# Interface replacements in a minibinder for a Mytilus Tyr recombinase domain

The target is a Tyr recombinase domain-containing protein from Mytilus.

Target sequence: MLEKIVNCLRKGFCSKFTDLMLRTACIVAFYGFLRCGEFTVSKAAQFDPDINLCIEDVVFHTDLVVLKLKQSKTDPFRKGINIKLHKLGQLICPYKTLLEYIQVRKEFSPINQTDPLFITIDKKPLERQYFLTCIKKVLDLCGFNSSHYNGHSFRIGAATSAGKAKIEDHLIKTLGRWSSDSYIRYIRVTPASIKSAQNRLSRI

Starting binder sequence: SKKLTKKQKLIAEDIEKVLNENAGDGLIALLKGVAIKEKYNSKDVSEDAWVDILDLLEDATPENKDEIYEKIKKLLAQ

Predicted structure:
């Protein structure tokens, strides 16, 4: 599903900027196991740099990019976390795509560090309903049944693909941030294990 | 308070079963929530509302499941 959405967006869906923004959001959501609300806003006027993804929340290192997810406003028990997205040896790569988006983003609109990471062509924060509508339309254009798509499809699709790649259940739960205290006690998640899992996801 | 439609009430009943059986297992609760959404395929509940409903299901615990259920019913009534 991800590869089909990305390929459709590369052929042209709306505009060069919008298509890049959408495929970046999809790729980052898949490899980061993101919830829809972690990279979109409900309403553009409700954008809050203390909660929502900003330019400053993306930090590039040599082999990975760190995406800082701040506190969830719908669940106060969710603490802020860092999502590590490694440079992959595949065409679809969250590191390379996010780097390309940031470069184009800077040329498209003057930016401050507290500005929204994902914006639409009218320079407003990416709204959740707009994103869902766009991805359903892209799926229809690709010949898929969009009726099964939901805001959690990338998060669930990542878990399903990880299962097919025979990634261990405890690592899948760690990547998806699903509670399993027994797995956390026995496993230290390392940069190498995260990169290995993401490389295996890229081959599905 | 706003009353649920007939379909919204059926959805709420299925969601209550998921909460009673699966609160605390976020992945299972999420998957069962998606199955409920597909089962009814109802235009009475927006895609936007479903994102919030599925987040609440995923995050529910045995300790807060009744509070979570009341929040979900409000979202269904939107």
């Amino acid at each position: 599903m991800l590869e089909k959405i990305v390929n459709c967006l590369r052929k042209g869906f709306c505009s060069k900027f919008t298509d890049l923004m959408l495929r970046t959001a999809c790729i980052v959501a898949f490899y980061g196991f993101l919830r829809c609300g972690e990279f979109t806003v409900s309403k553009a006027a409700q954008f809050d740099p203390d909660i929502n993804l900003c330019i400053e929340d993306v930090v590039f290192h040599t082999d990975l990019v760190v995406l800082k997810l701040k506190q969830s406003k719908t669940d106060p028990f969710r603490k802020g976390i860092n999502i590590k997205l490694h440079k992959l040896g595949q065409l679809i790569c969250p590191y390379k795509t996010l780097l390309e988006y940031i470069q184009v983003r800077k040329e498209f609109s003057p930016i401050n560090q507290t500005d929204p990471l994902f914006i639409t062509i009218d320079k407003k924060p990416l709204e959740r309903q707009y994103f869902l509508t766009c991805i359903k339309k892209v799926l229809d254009l690709c010949g898929f049944n969009s009726s099964h798509y939901n805001g959690h499809s990338f998060r669930i699709g990542a878990a399903t693909s990880a299962g097919k790649a025979k990634i261990e259940d405890h690592l899948i739960k760690t990547l998806g941030r699903w509670s399993s205290d027994s797995y956390i006690r026995y496993i230290r998640v390392t940069p190498a294990s995260i990169k290995s899992a993401q490389n295996r996801l890229s081959r599905i | 308070s706003k009353k649920l439609t007939k379909k919204q009430k059926l959805i709420a009943e299925d969601i209550e079963k998921v909460l009673n059986e699966n609160a605390g297992d976020g992945l299972i609760a999420l998957l069962k929530g998606v199955a409920i959404k597909e089962k009814y395929n109802s235009k009475d509940v927006s895609e936007d509302a479903w994102v919030d409903i599925l987040d609440l299901l995923e995050d529910a615990t045995p300790e807060n499941k009744d509070e979570i259920y009341e929040k979900i019913k409000k979202l269904l009534a939107q």

All structures and binding effects described here are predicted by computation, and none is measured experimentally.

## Step 1: L30->Q + V51->G + D55->N + E58->R

Against the starting design, the initial baseline, L30->Q + V51->G + D55->N + E58->R gives a large predicted loss. In the binder's third helix, D55 and E58 form salt bridges with target R35, and E58 also pairs with target R155. Neutralizing one acid and reversing the other plausibly spoils this charge match. The binder also gives up L30, which lies against target H152 and I156, and V51, against target R128. No reliable bound arrangement emerges, and the baseline stays.

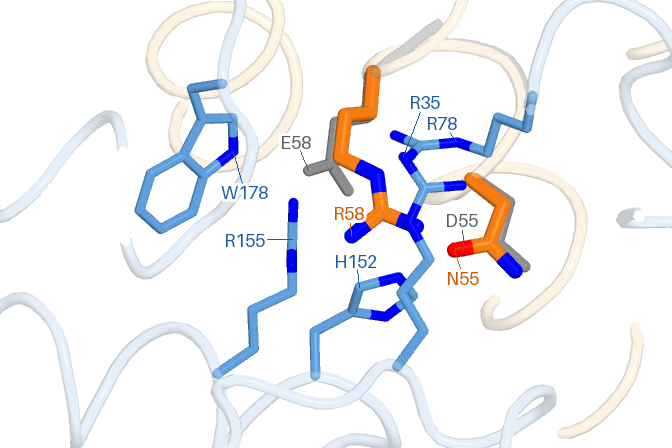
Binder E58->R + D55->N overlaid on the baseline pose, with old side chains gray, new ones orange and target residues, including R35, H152 and R155, blue. The close-ups each come from a single predicted structure, whose polar contacts are dashed; the description keeps to bonds found in a majority of the models.

## Step 2: E38->L + D55->Y

E38->L + D55->Y is predicted to diminish binding sharply and is discarded. Leucine cannot reproduce the hydrogen bond from E38, in the binder's second helix, to target H148. Tyrosine puts a neutral ring where binder D55 engages target R35 and H152. Either change could explain why the variant cannot be placed with confidence.

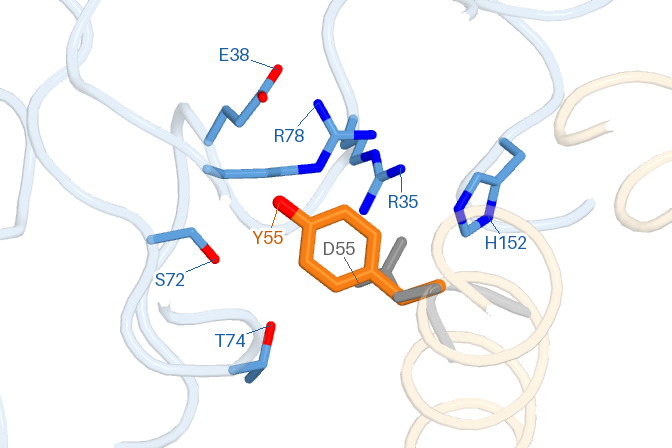
Binder D55->Y overlaid on the baseline pose, near target R35, T74 and H152.

## Step 3: L30->M + K37->R + D52->Y + D55->F

L30->M + K37->R + D52->Y + D55->F is computed to be strongly unfavorable, leaving the baseline unchanged. Binder D52 and D55 pair with target R128 and R35, respectively, and aromatic rings cannot keep those salt bridges. This seems more disruptive than the conservative replacements at binder L30 and the peripheral K37, but the modelled complex is too uncertain to tell.

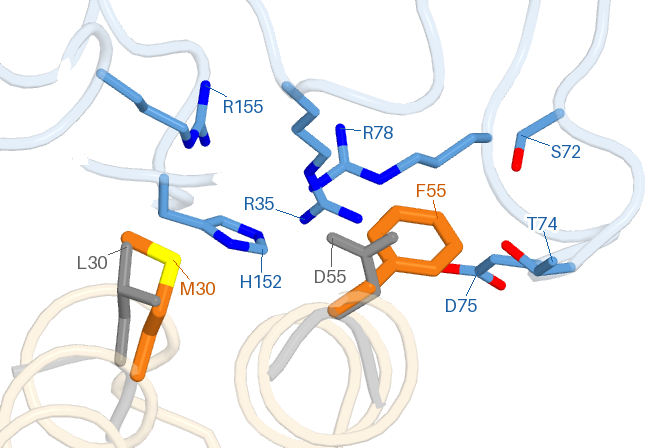
Binder L30->M + D55->F superimposed on the baseline pose, beside target R35, H152 and R155.

## Step 4: L30->F + D55->Q

A large predicted loss follows L30->F + D55->Q, and neither is kept. Phenylalanine may be too bulky where binder L30 meets target H152 and I156. Glutamine can still form hydrogen bonds, but lacks the charge that binder D55 offers target R35. Without a dependable pose, both explanations remain open.

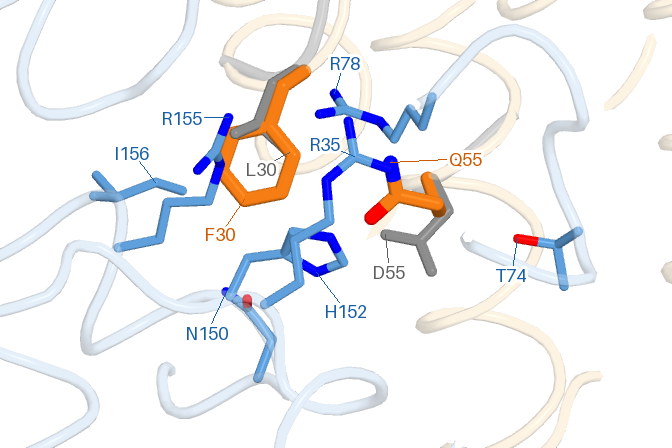
Binder L30->F + D55->Q laid onto the baseline pose, with target R35, H152 and I156.

## Step 5: G26->S + D48->K

G26->S + D48->K is predicted to diminish binding greatly, so the baseline holds. Binder D48 engages target R128 through a salt bridge and a backbone hydrogen bond, and lysine would bring like charges together. Serine adds a side chain where binder G26 grazes target W178. Repulsion is a plausible cause, although the variant's own contacts are unresolved.

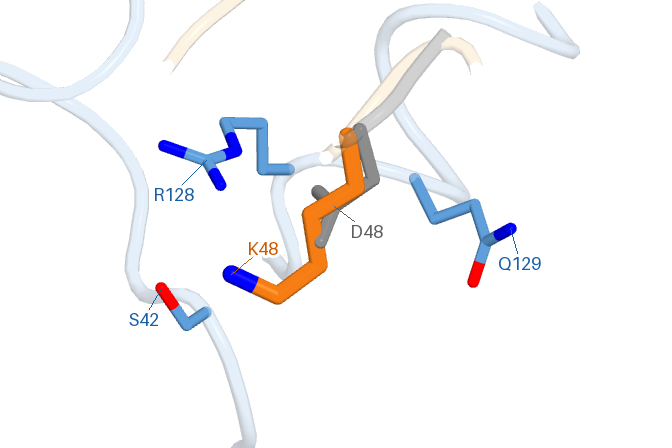
Binder D48->K overlaid on the baseline pose, near target S42, R128 and Q129.

## Step 6: L27->M + E58->F

L27->M + E58->F brings another large predicted loss and is set aside. Both original binder residues rest against target W178, and E58 also hydrogen bonds to it while pairing with target R35 and R155. Phenylalanine offers bulk but none of the carboxylate's polar interactions, which may be why no credible complex results.

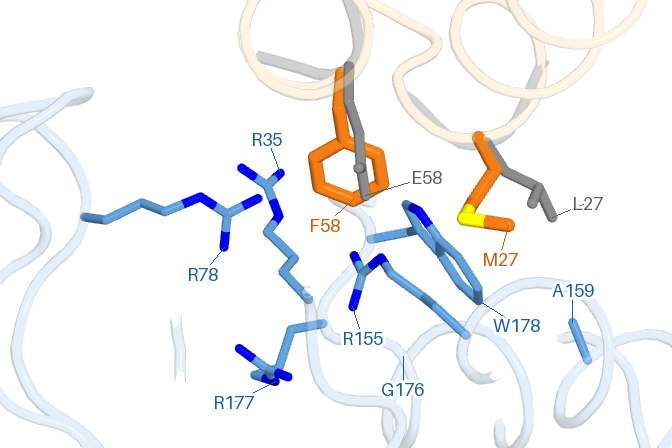
Binder E58->F + L27->M superimposed on the baseline pose, among target R35, R155 and W178.

## Step 7: L27->V + E38->S

L27->V + E38->S is computed to be unfavorable and is not retained. Binder V27 still meets target W178, but the short S38 scarcely reaches target H148, and the hydrogen bond there disappears. Binder K37 gains a hydrogen bond to the backbone of target Y149, apparently too little to offset the shortened side chains.

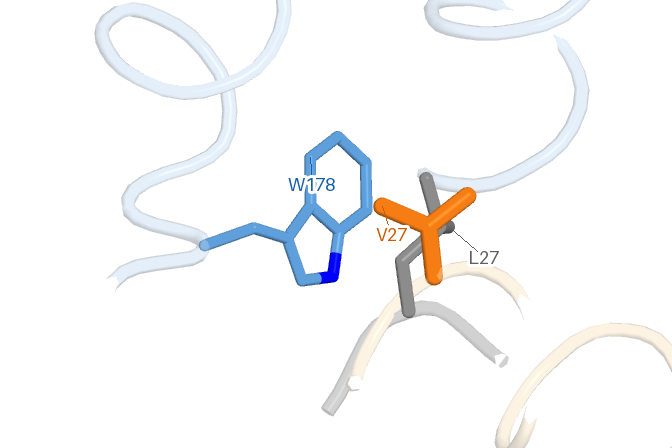
Binder L27->V beside target W178.

## Step 8: E38->L + V51->I + D52->S + E58->I

For E38->L + V51->I + D52->S + E58->I the predicted loss is large, and the starting design remains the baseline. The binder surrenders acids that engage target H148, R128, R35 and R155, while position 51 grows beside target R128. The new contacts are uncertain, but removing so much negative charge from opposite a basic surface is a likely cause.

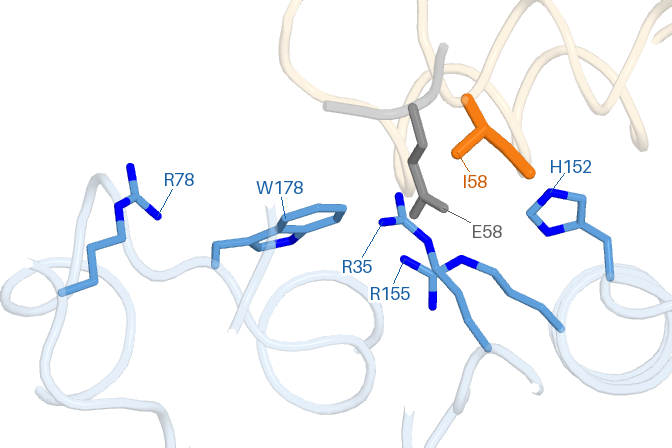
Binder E58->I with target R35, R155 and W178.

## Step 9: L31->K + L54->F

L31->K + L54->F is predicted to boost binding and becomes the baseline. Binder L54 lies against target H152, and the larger F54 keeps that contact while reaching target N150. A flat ring is well suited to lie against histidine and amide groups. Binder K31 loses the leucine's contact with target I156 and finds no lasting partner. The contacts thus point toward F54, although neither replacement is tested alone.

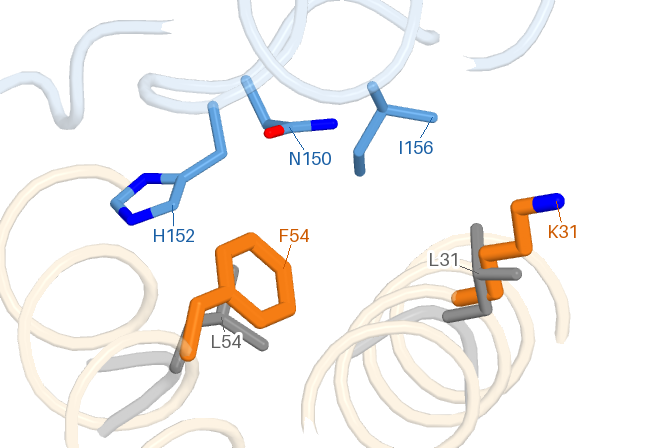
Binder L54->F + L31->K with target N150, H152 and I156.

## Step 10: G26->E + L30->M + V34->K + E38->F

On the new baseline, G26->E + L30->M + V34->K + E38->F is computed to be highly unfavorable and is dropped. These positions line the binder's second helix, facing target W178, H152, I156 and H148. Longer side chains at 30 and 34 may disturb the fit around target I156, and phenylalanine cannot keep the hydrogen bond to target H148. There is no trustworthy pose to distinguish these effects.

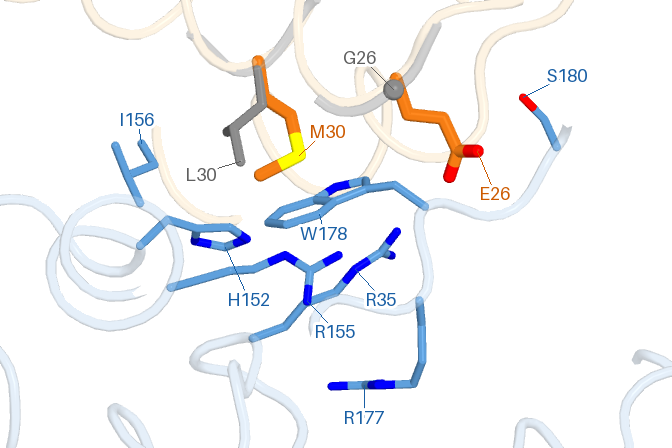
Binder L30->M + G26->E laid onto the baseline pose, near target H152, I156 and W178.

## Step 11: G26->D + L27->V + V51->E + D59->E

G26->D + L27->V + V51->E + D59->E produces a large predicted loss and is rejected. Binder D26 gains hydrogen bonding to target S179, V27 stays on target W178, and E51 reaches target L132 and the G151 backbone. However, the binder shifts: V34 leaves target I156, and position 59 trades its salt bridge with target R35 for a hydrogen bond to target T74. The added polar contacts seem not to repay the disturbed fit.

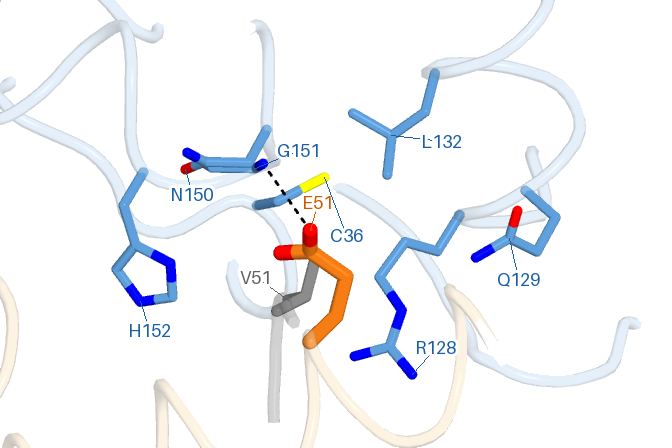
Binder V51->E among target R128, L132 and G151.

## Step 12: E38->N + D48->S

A predicted gain comes from E38->N + D48->S, and both are carried forward. Binder N38 stays against target H148 without the earlier hydrogen bond. Binder S48 keeps the backbone hydrogen bond to target R128 and exchanges the salt bridge for a hydrogen bond, so negative charge appears dispensable here. Binder V51 now also touches target C36, suggesting that the smaller residues allow closer seating.

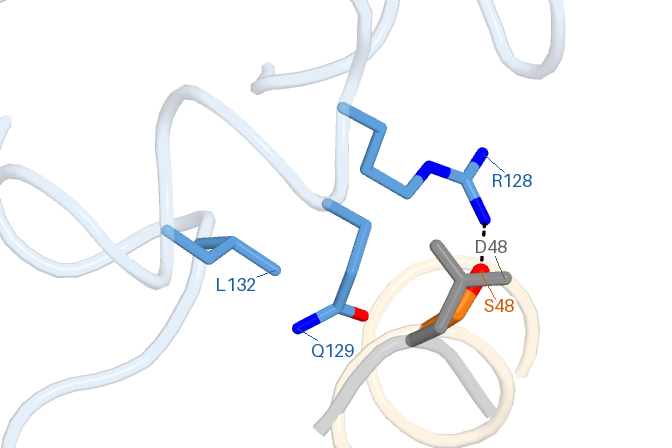
Binder D48->S beside target R128, Q129 and L132.

## Step 13: I28->K + V34->E + A35->E + E47->D

I28->K + V34->E + A35->E + E47->D is computed to be favorable and joins the baseline. Binder E34 preserves the valine's contact with target I156 and adds a hydrogen bond to target N150, as suits a side chain with a nonpolar stem and a polar tip. The shorter binder D47 retains its salt bridge with target K136 but loses the packing there. Binder positions 28 and 35 have no stable target contact before or after, so any contribution from them is probably indirect.

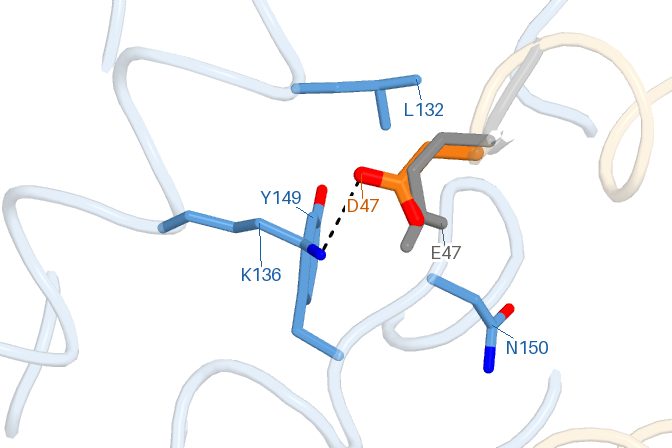
Binder E47->D near target L132, K136 and Y149.

## Step 14: F54->V + D55->T

F54->V + D55->T is predicted to diminish binding severely, and the baseline stands. Binder V54 loses target N150 and only brushes target H152. Binder T55 still hydrogen bonds to that histidine but forms no salt bridge with target R35. Elsewhere, packing is lost between binder L27 and target A159 and between binder E58 and target R35, although binder L30 gains target W178. Reduced bulk and lost charge may both contribute.

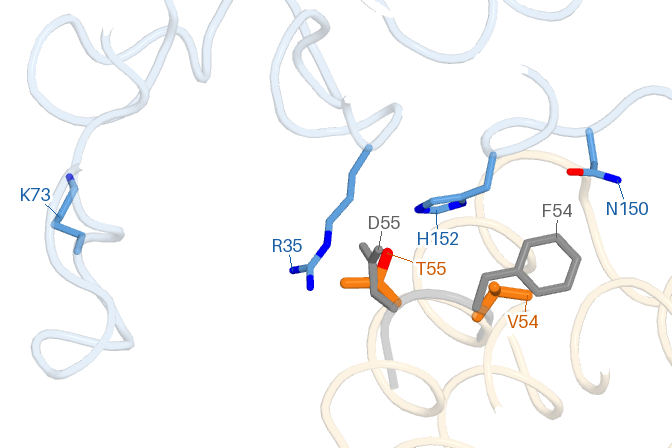
Binder D55->T + F54->V with target R35, N150 and H152.

## Step 15: E34->V + N38->E

E34->V + N38->E, which restores two starting residues, gives a predicted loss and is not adopted. Binder V34 still touches target I156 but cannot hydrogen bond to target N150. Binder E38 rests on target H148 without recovering its original hydrogen bond. This supports E34 and N38 as a pair, without separating their contributions.

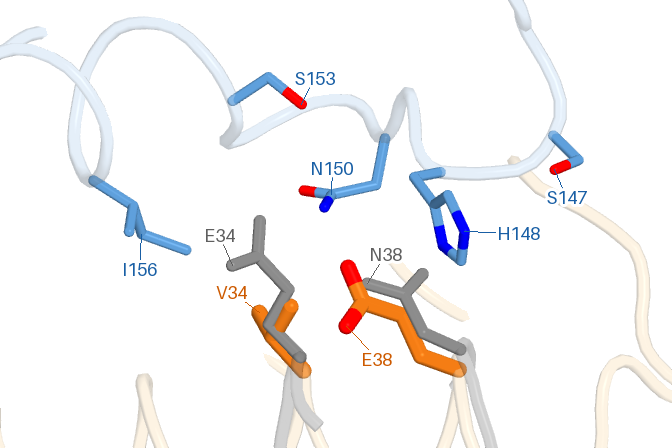
Binder E34->V + N38->E beside target H148, N150 and I156.

## Step 16: L30->Q + N41->Q

L30->Q + N41->Q is computed to be very unfavorable and is discarded. Binder L30 nestles against target H152, R155 and I156, whereas N41, in a binder loop, only skims target S147. A polar amide in the leucine's place is therefore the likelier cause, though the variant has no well-defined bound position to confirm it.

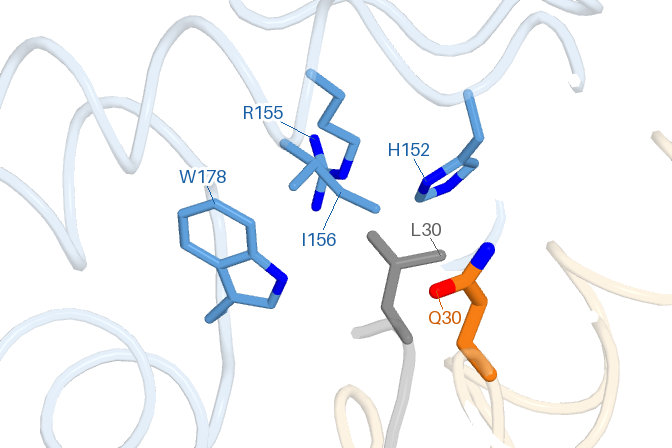
Binder L30->Q among target H152, R155 and I156.

## Step 17: L30->H + N38->S + F54->V + E58->L

With L30->H + N38->S + F54->V + E58->L the predicted loss is large, and the baseline is kept. The binder becomes more polar at 30, smaller opposite target H148 and H152, and uncharged where E58 pairs with target R35 and R155. Packing and charge pairing probably suffer together, but no convincing complex is obtained.

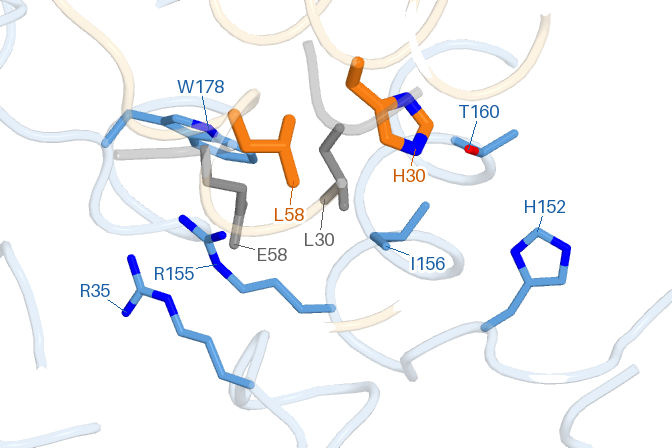
Binder E58->L + L30->H with target R35, H152, R155 and W178.

## The resulting design and the target's preferences

The best design overall is that of step 13, a large predicted gain over the start, with a confidently modelled interface. It carries I28->K + L31->K + V34->E + A35->E + E38->N + E47->D + D48->S + L54->F.

Final binder sequence: SKKLTKKQKLIAEDIEKVLNENAGDGLKALKKGEEIKNKYNSKDVSDSAWVDIFDLLEDATPENKDEIYEKIKKLLAQ

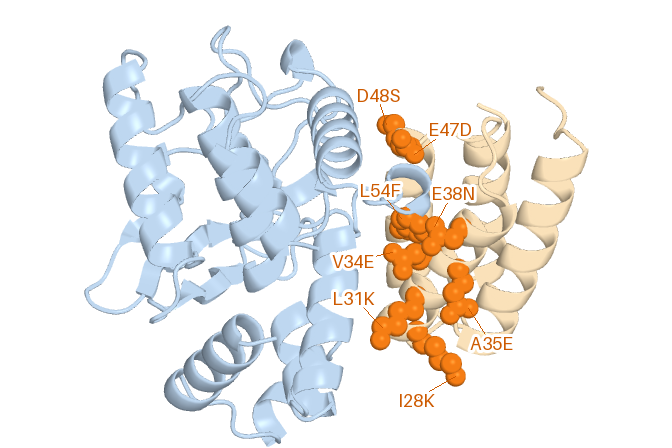
The final complex, with the target pale blue, the binder pale orange and side chains that differ from the start as orange spheres.

The predictions favor a binder whose third helix presents acids to the target's basic residues: D55, E58 and D59 to target R35, E58 also to target R155, D52 to target R128, and D47 to target K136. Alongside these, they favor nonpolar side chains, with binder L27 on target A159 and W178, L30 on target H152, R155 and I156, V51 on target C36 and R128, and the aromatic F54 on target N150 and H152. Polar binder residues complete the fit, with E34 reaching target N150, N38 beside target H148, and the small S48 at target R128.

Designs are predicted to fare worse when they remove the charge at binder position 55 or 58, replace L30, shrink 27 or 54 to valine, or place lysine at 48. Extra hydrogen bonds are not expected to help if they come at the cost of established packing and salt bridges. Because every step combines replacements, these preferences are inferred from groups of changes and are best supported where they recur, at binder positions 30, 55 and 58.